Engineer: The target is an anti-sigma factor antagonist from Streptosporangiaceae, and the binder is a nanobody.

Target sequence: MDPLHLTTSHRDGTVTVAVSGELDIATTELLRSHLLTLLREACGAPQASMIIEVSRLSFIDAAGLGILISVYNHAQRQHTPLRIAGVPPAMRRLLRITGLDGRLA

Starting nanobody: QVQLVESGGGLVQPGGSLRLSCAASGFTVSTSIMTWVRQAPGKGPEWIAVILGDYVINRTDSTKGRFTISRDNAKNTLYLQMTSLKPEDTALYYCAKYGAFGADDLRLYRGPGTQVTVSS

This is the structural model for those sequences.
Amino acid sequence: MDPLHLTTSHRDGTVTVAVSGELDIATTELLRSHLLTLLREACGAPQASMIIEVSRLSFIDAAGLGILISVYNHAQRQHTPLRIAGVPPAMRRLLRITGLDGRLA
Amino acid sequence: QVQLVESGGGLVQPGGSLRLSCAASGFTVSTSIMTWVRQAPGKGPEWIAVILGDYVINRTDSTKGRFTISRDNAKNTLYLQMTSLKPEDTALYYCAKYGAFGADDLRLYRGPGTQVTVSS
């Protein structure tokens, strides 16, 4: 088991959360809570944006994907641009197979 | 071990309805990426819809609005509600689970399927 690890950095109004390890049912609330807190801090800042960097993600299941969808939808409602970056080839294939590639990537 | 067993297929007249069931064991449906797929003789597989979390993605335009994917978490069971059935819906229907990214290299686990035949 590769524990979930989050690294947060801020630059020019953009917050980047680098996600490594395993994103599954046991770890999803940690990520969700962290990302929603950052979105609330960005709310009302016209230059604010968020990047979720997933190039070191080693595992994601339905629970993990659900959290990414939920956070993306939240960002859209508050008009904070959100992008998922560094999607590994196999994860990109998963997004395409499920029909999520046009929404999240 | 992962097992998926479909039921509820059969012969139905055009315009009719069927509900397919998929009993799952060896894994939890509610935390899995689940899908219904159909395959008619001599044709490739066609993904109907995907369910993950509280989210549903319809994949086949010709069944959108007529077929509804759902699940019952307490029974660990996936469903496909089919209405307004047409002869072109005749196919073997099977439920499937995708393996997670990182564990099973996106391996697809499927059941043996249940036949749906729409004919007058």

How does the starting design sit on the target?

Analyst: The structures are computed, and every verdict on binding is a prediction from a modeled interface, not a measurement. Numbering runs sequentially along each chain, with no antibody scheme.

The nanobody's CDR3 lies along a target loop. Its F101 makes a backbone hydrogen bond with target I60 and nestles among target S58, F59, I60, P88, A90 and M91. Binder A100 and A103 rest against target F59, while binder Y98 and L106 meet the target helix carrying R93, L94 and I97.

In CDR1, T31 touches target I25, and I33 covers target A62, L94 and T98. CDR2 sets V50, L52, Y55 and I57 on a largely nonpolar surface, and its R59 hydrogen-bonds to the backbone of target I97.

Engineer: With that design as the incumbent, our running best, what does I33Y/L106E do?

Analyst: The pair is predicted to leave binding about the same, so it is not kept. In CDR1, tyrosine retains target A62 and L94 and trades T98 for L65. In CDR3, glutamate only grazes target A90 and R93, where leucine lies against R93 and L94. Binder Y98 picks up target L94. Gains and losses may cancel, but this trial cannot separate them.

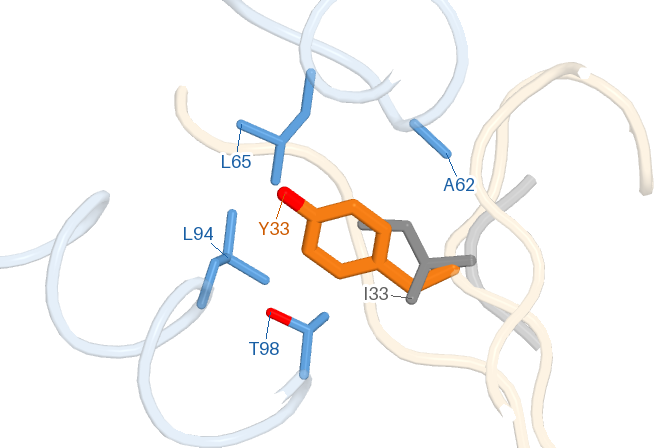
Binder I33Y beside target A62, L65, L94 and T98, with the old side chain gray, the new one orange and target residues blue. Each close-up shows one of several predicted models, with close polar atoms joined by dashes; a bond that most other predictions lack is treated as absent in the text.

Engineer: What about I57E in CDR2?

Analyst: It is predicted to weaken binding, and the incumbent stays. Isoleucine rests against target L100, whereas the glutamate variant cannot be placed reliably. The charge may lack a partner in this setting, though that is only an inference.

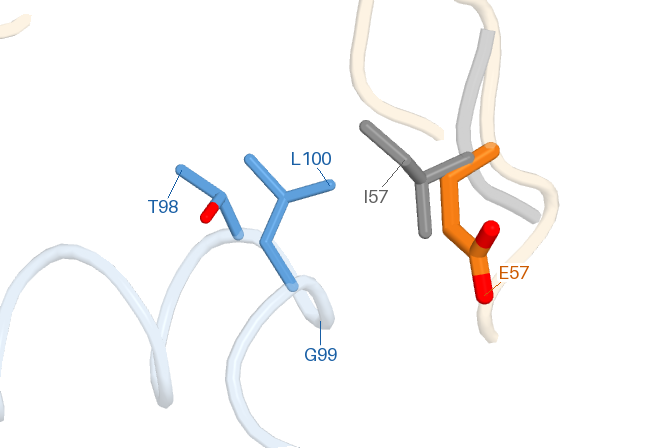
Binder I57E laid onto the earlier design's pose, near target T98, G99 and L100.

Engineer: And A103G, which removes a methyl group in CDR3?

Analyst: Predicted binding is essentially unchanged, so alanine stays. Its methyl leans on target F59, which glycine hardly reaches. That small contact appears to contribute little here.

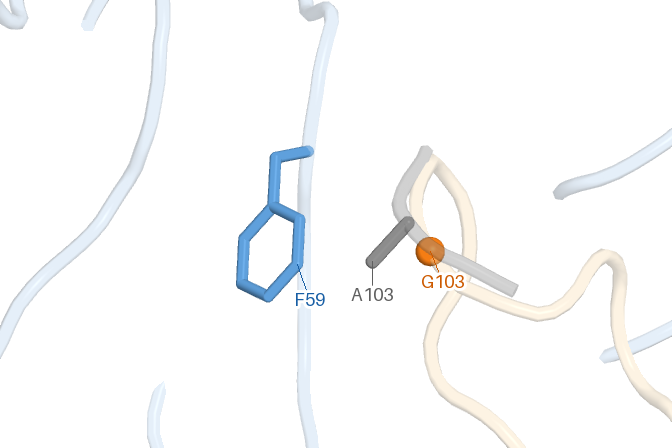
Binder A103G next to target F59.

Engineer: How does I57T compare with the incumbent?

Analyst: It is expected neither to help nor to hurt, and is set aside. Threonine gives up the packing on target L100 and just brushes T98 and G99, while binder R59 gains a hydrogen bond to the backbone of target R96. Either that bond compensates, or the isoleucine contact is dispensable.

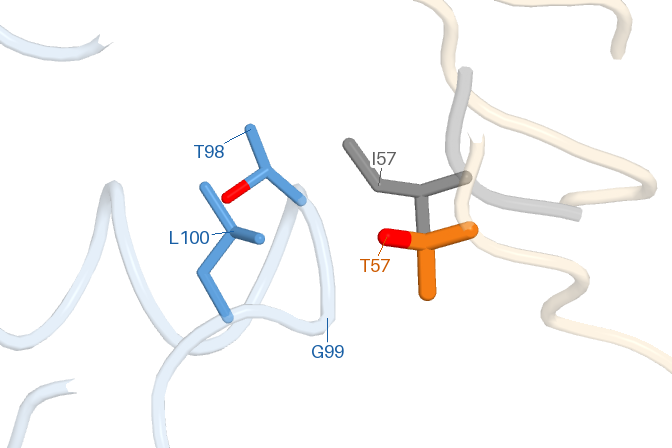
Binder I57T with target T98, G99 and L100.

Engineer: What happens with F101L/G102T in CDR3?

Analyst: Together they are predicted to destabilize the complex severely, and both are dropped. In the incumbent, binder F101 spans the target's S58 to I60 loop and its P88 to M91 stretch, while G102 skims target S58 and F59. The variant has no dependable placement, so its contacts cannot explain the loss, and neither mutation can be blamed alone.

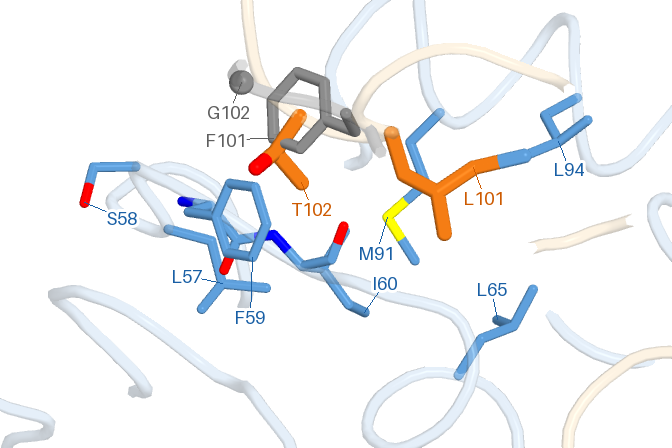
Binder F101L/G102T among target residues including S58, F59, I60, M91 and L94.

Engineer: What does G102R do by itself?

Analyst: It makes no appreciable difference to predicted binding, so the incumbent stands. Where glycine has only glancing contacts, arginine forms a salt bridge with target E22 and lies against F59. The cost of desolvating and ordering a long, charged side chain may offset those gains.

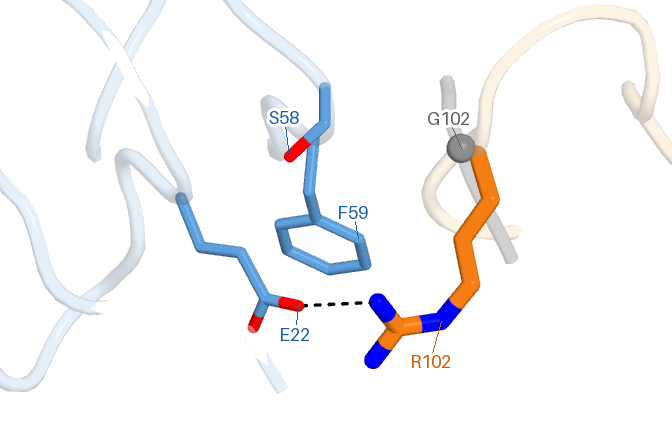
Binder G102R with target E22, S58 and F59.

Engineer: Back in CDR2, how does R59S fare?

Analyst: This mutation is predicted to impair binding greatly and is not kept. Arginine hydrogen-bonds to the backbone of target I97 and lies across T98 and G99, where a helix ends. Such helix ends expose carbonyl oxygens that suit a positive donor. Serine is probably too short to reach them, although the variant's pose is uncertain.

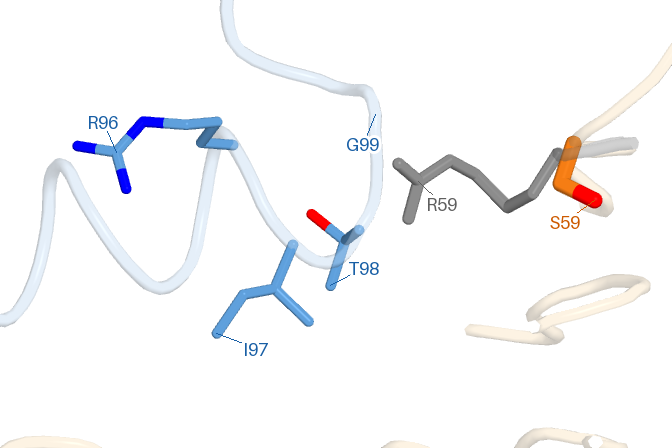
Binder R59S laid onto the earlier design's pose, beside target R96, I97, T98 and G99.

Engineer: And R59V at the same position?

Analyst: Valine is expected to hurt as well, so arginine remains. Again the model offers no trustworthy pose. A valine side chain cannot donate the hydrogen bond to target I97, and the two replacements together suggest that this site needs both reach and a donor.

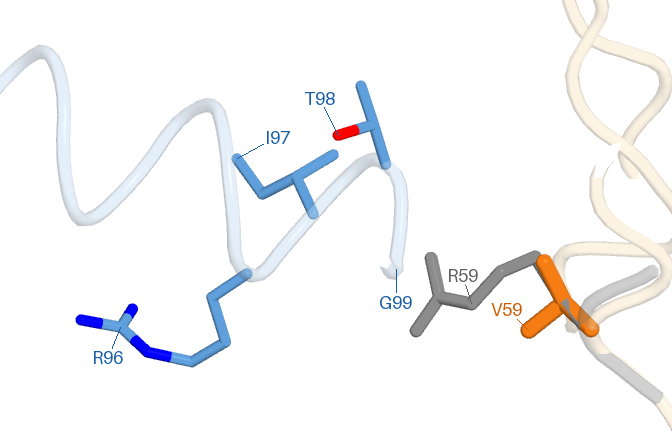
Binder R59V superimposed on the earlier design's pose, with target R96 through G99.

Engineer: What about A100P/G102R in CDR3?

Analyst: The combination is predicted to strengthen binding and becomes the incumbent. Proline keeps alanine's contacts with target F59 and D61, and arginine again pairs with target E22 and rests on F59. Nearby, binder A103 gains a backbone-to-backbone hydrogen bond with target S58, and binder D104 bonds to the backbone of target A90.

Since G102R alone is neutral, proline seems to matter, either by itself or together with arginine. Its ring restricts the backbone and may hold CDR3 in a shape that fits the target loop.

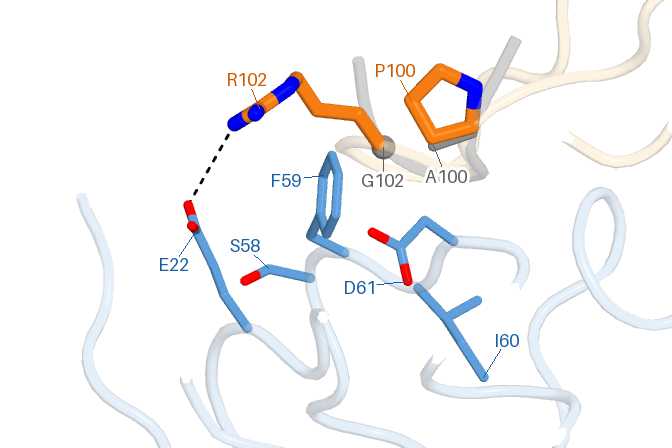
Binder A100P/G102R with target E22, S58, F59, I60 and D61.

Engineer: Between those two residues, what does F101V do?

Analyst: It is predicted to improve binding and is carried forward. Valine preserves the backbone hydrogen bond with target I60 and the packing on I60 and A90. It gives up phenylalanine's contacts with target S58, F59, P88 and M91 but reaches L94, and binder D104 now touches target P89. A compact, beta-branched residue favors an extended backbone, which may suit this pairing with the target loop.

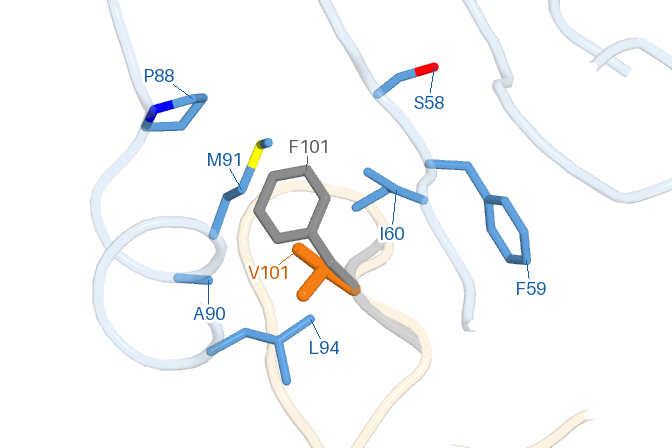
Binder F101V amid target S58, F59, I60, P88, A90, M91 and L94.

Engineer: How about S32G in CDR1?

Analyst: Binding is predicted to hold steady, and serine stays. Both residues only graze target A62, so the serine side chain seems to do little at the interface.

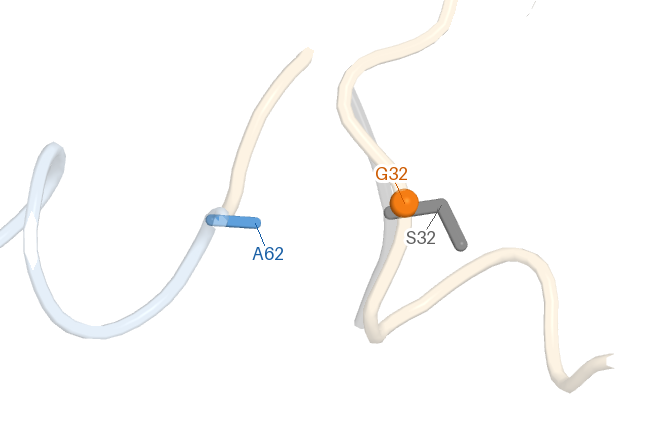
Binder S32G near target A62.

Engineer: What follows from L52Y in CDR2?

Analyst: Tyrosine is predicted to diminish binding, so leucine is retained. In the incumbent, leucine touches target L65 and I69. Tyrosine keeps both and adds target G66 and T98, but binder I57 loses its contact with target L100. The larger ring may nudge the rest of CDR2 out of place even as it touches more of the target.

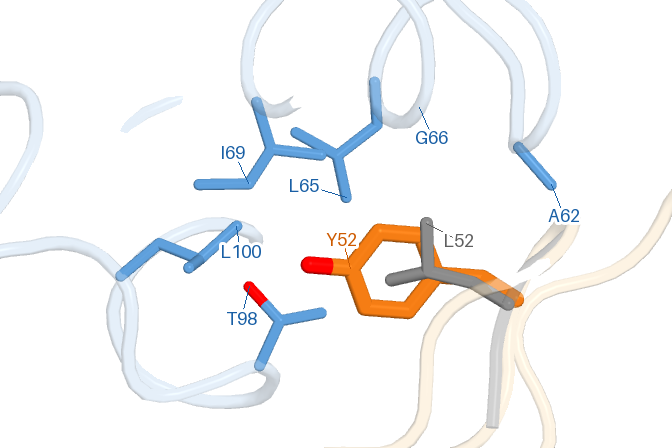
Binder L52Y with target A62, L65, G66, I69, T98 and L100.

Engineer: What does A103G do on the present incumbent?

Analyst: Here it is predicted to stabilize the complex, and it is adopted. Alanine and glycine both make the backbone hydrogen bond with target S58, while binder D104 loses its contact with target P89 and its bond to A90. The contacts do not explain the gain. Glycine's flexibility might relieve strain in the altered CDR3, which would fit its neutral result in the starting loop.

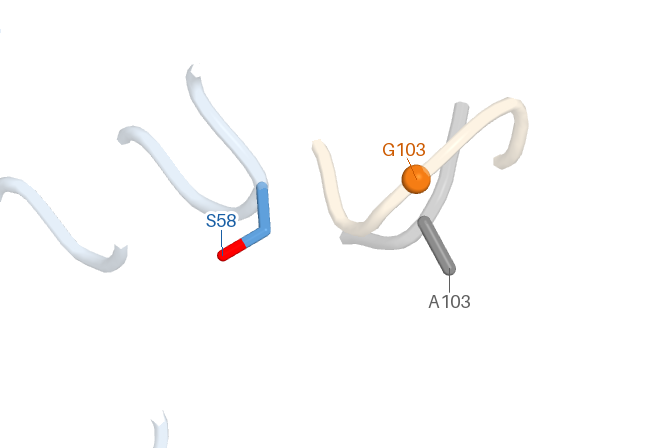
Binder A103G beside target S58.

Engineer: And I57E in this background?

Analyst: Now it is predicted to boost binding, and it joins the incumbent. Glutamate exchanges the packing on target L100 for a salt bridge with target R103. Binder Y55 takes over the L100 contact and hydrogen-bonds to the backbone of target T98. Binder L52 regains target A62, while binder R59 stops resting on T98.

The same mutation is predicted to weaken binding in the starting design, and the two backgrounds differ only in CDR3. That loop may therefore seat the nanobody so that glutamate can find its partner.

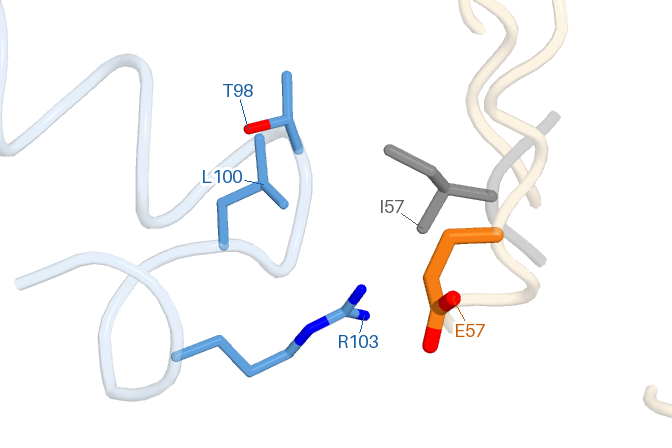
Binder I57E with target T98, L100 and R103.

Engineer: What does a negative charge do in CDR1, with S32D?

Analyst: No real change in binding is predicted, and the mutation is left out. Aspartate, like serine, scarcely meets target A62, though binder L52 loses its contact with that residue. As with glycine, position 32 looks peripheral.

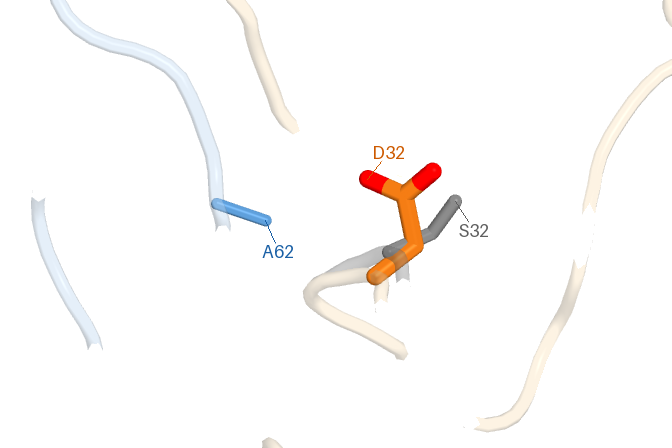
Binder S32D next to target A62.

Engineer: How does L52I fare?

Analyst: It is predicted to weaken binding, so leucine stays. Both isomers contact target A62 and L65, but their neighbors behave differently. Binder Y55 loses its hydrogen bond to the backbone of target T98 and gains one to target R103. Binder R59 loses the bond it makes in the incumbent to the backbone of target R96, and settles against T98. Branching nearer the main chain may shift CDR2, with the new contacts failing to repay the lost ones.

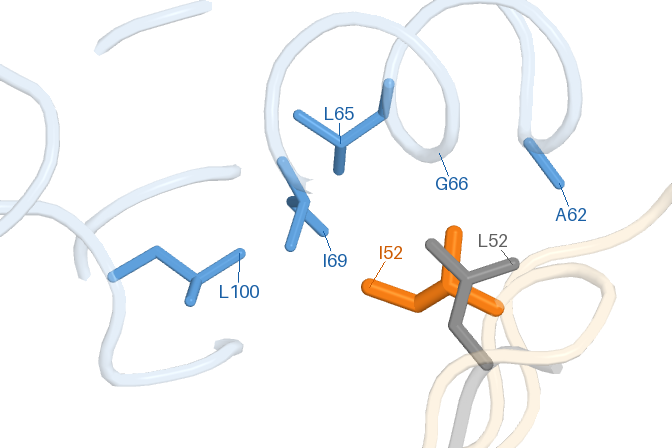
Binder L52I with target A62, L65, G66, I69 and L100.

Engineer: What about L106Y in CDR3?

Analyst: That is expected to hurt badly, and the incumbent is unchanged. Leucine lies against target R93 and L94, whereas tyrosine meets L94 and I97. Binder L52 gains target I69 and binder Y98 gains target L94, but binder Y55 loses its bond to the backbone of target T98. The bulky ring may change how the nanobody sits on this helix, with effects that reach CDR2.

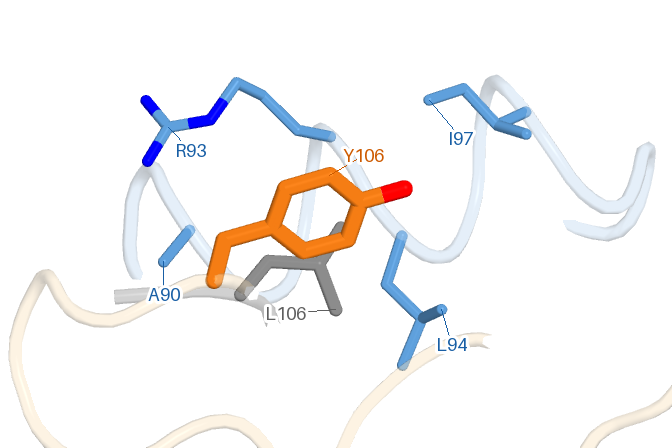
Binder L106Y beside target A90, R93, L94 and I97.

Engineer: Which design comes out best overall?

Analyst: The one carrying I57E/A100P/F101V/G102R/A103G. Together these mutations are predicted to strengthen binding greatly over the start, and the interface is modeled with confidence.

Its sequence: QVQLVESGGGLVQPGGSLRLSCAASGFTVSTSIMTWVRQAPGKGPEWIAVILGDYVENRTDSTKGRFTISRDNAKNTLYLQMTSLKPEDTALYYCAKYGPVRGDDLRLYRGPGTQVTVSS

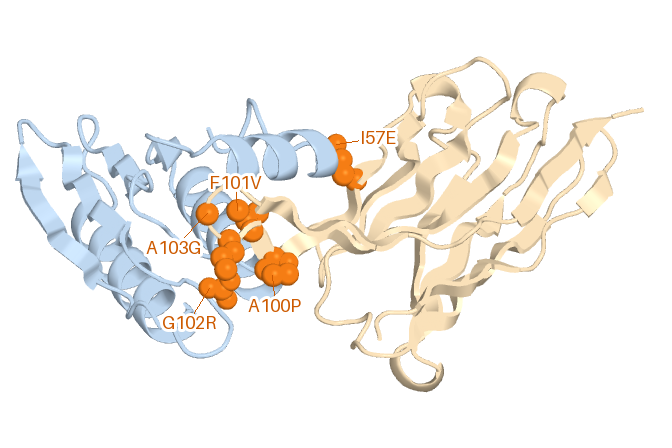
The whole final complex, with the target pale blue, the binder pale orange and the side chains that differ from the start as orange spheres.

Engineer: What does this target want from a binder?

Analyst: The predictions favor a CDR3 that pairs backbone to backbone with target S58 and I60. The preferred loop has proline at 100 against target F59 and D61, a compact valine at 101 among target I60, A90, M91 and L94, and glycine at 103. Arginine at 102 reaches target E22, though it shows no benefit alone.

Over the target helices, they favor nonpolar packing from binder I33, V50 and Y98, with leucine at 52 and 106. Around the helix end they favor polar partners: a long donor, binder R59, for the backbone near target R96 and I97, and binder Y55 for the backbone of T98. Glutamate at 57 suits target R103, but is expected to help only with the altered CDR3. Binder position 32 tolerates both replacements tried.

The predictions argue against short side chains at binder position 59, tyrosine at 52 or 106, isoleucine at 52, and the F101L/G102T pair. They favor side chains that fit while leaving their neighbors' hydrogen bonds to the target backbone intact.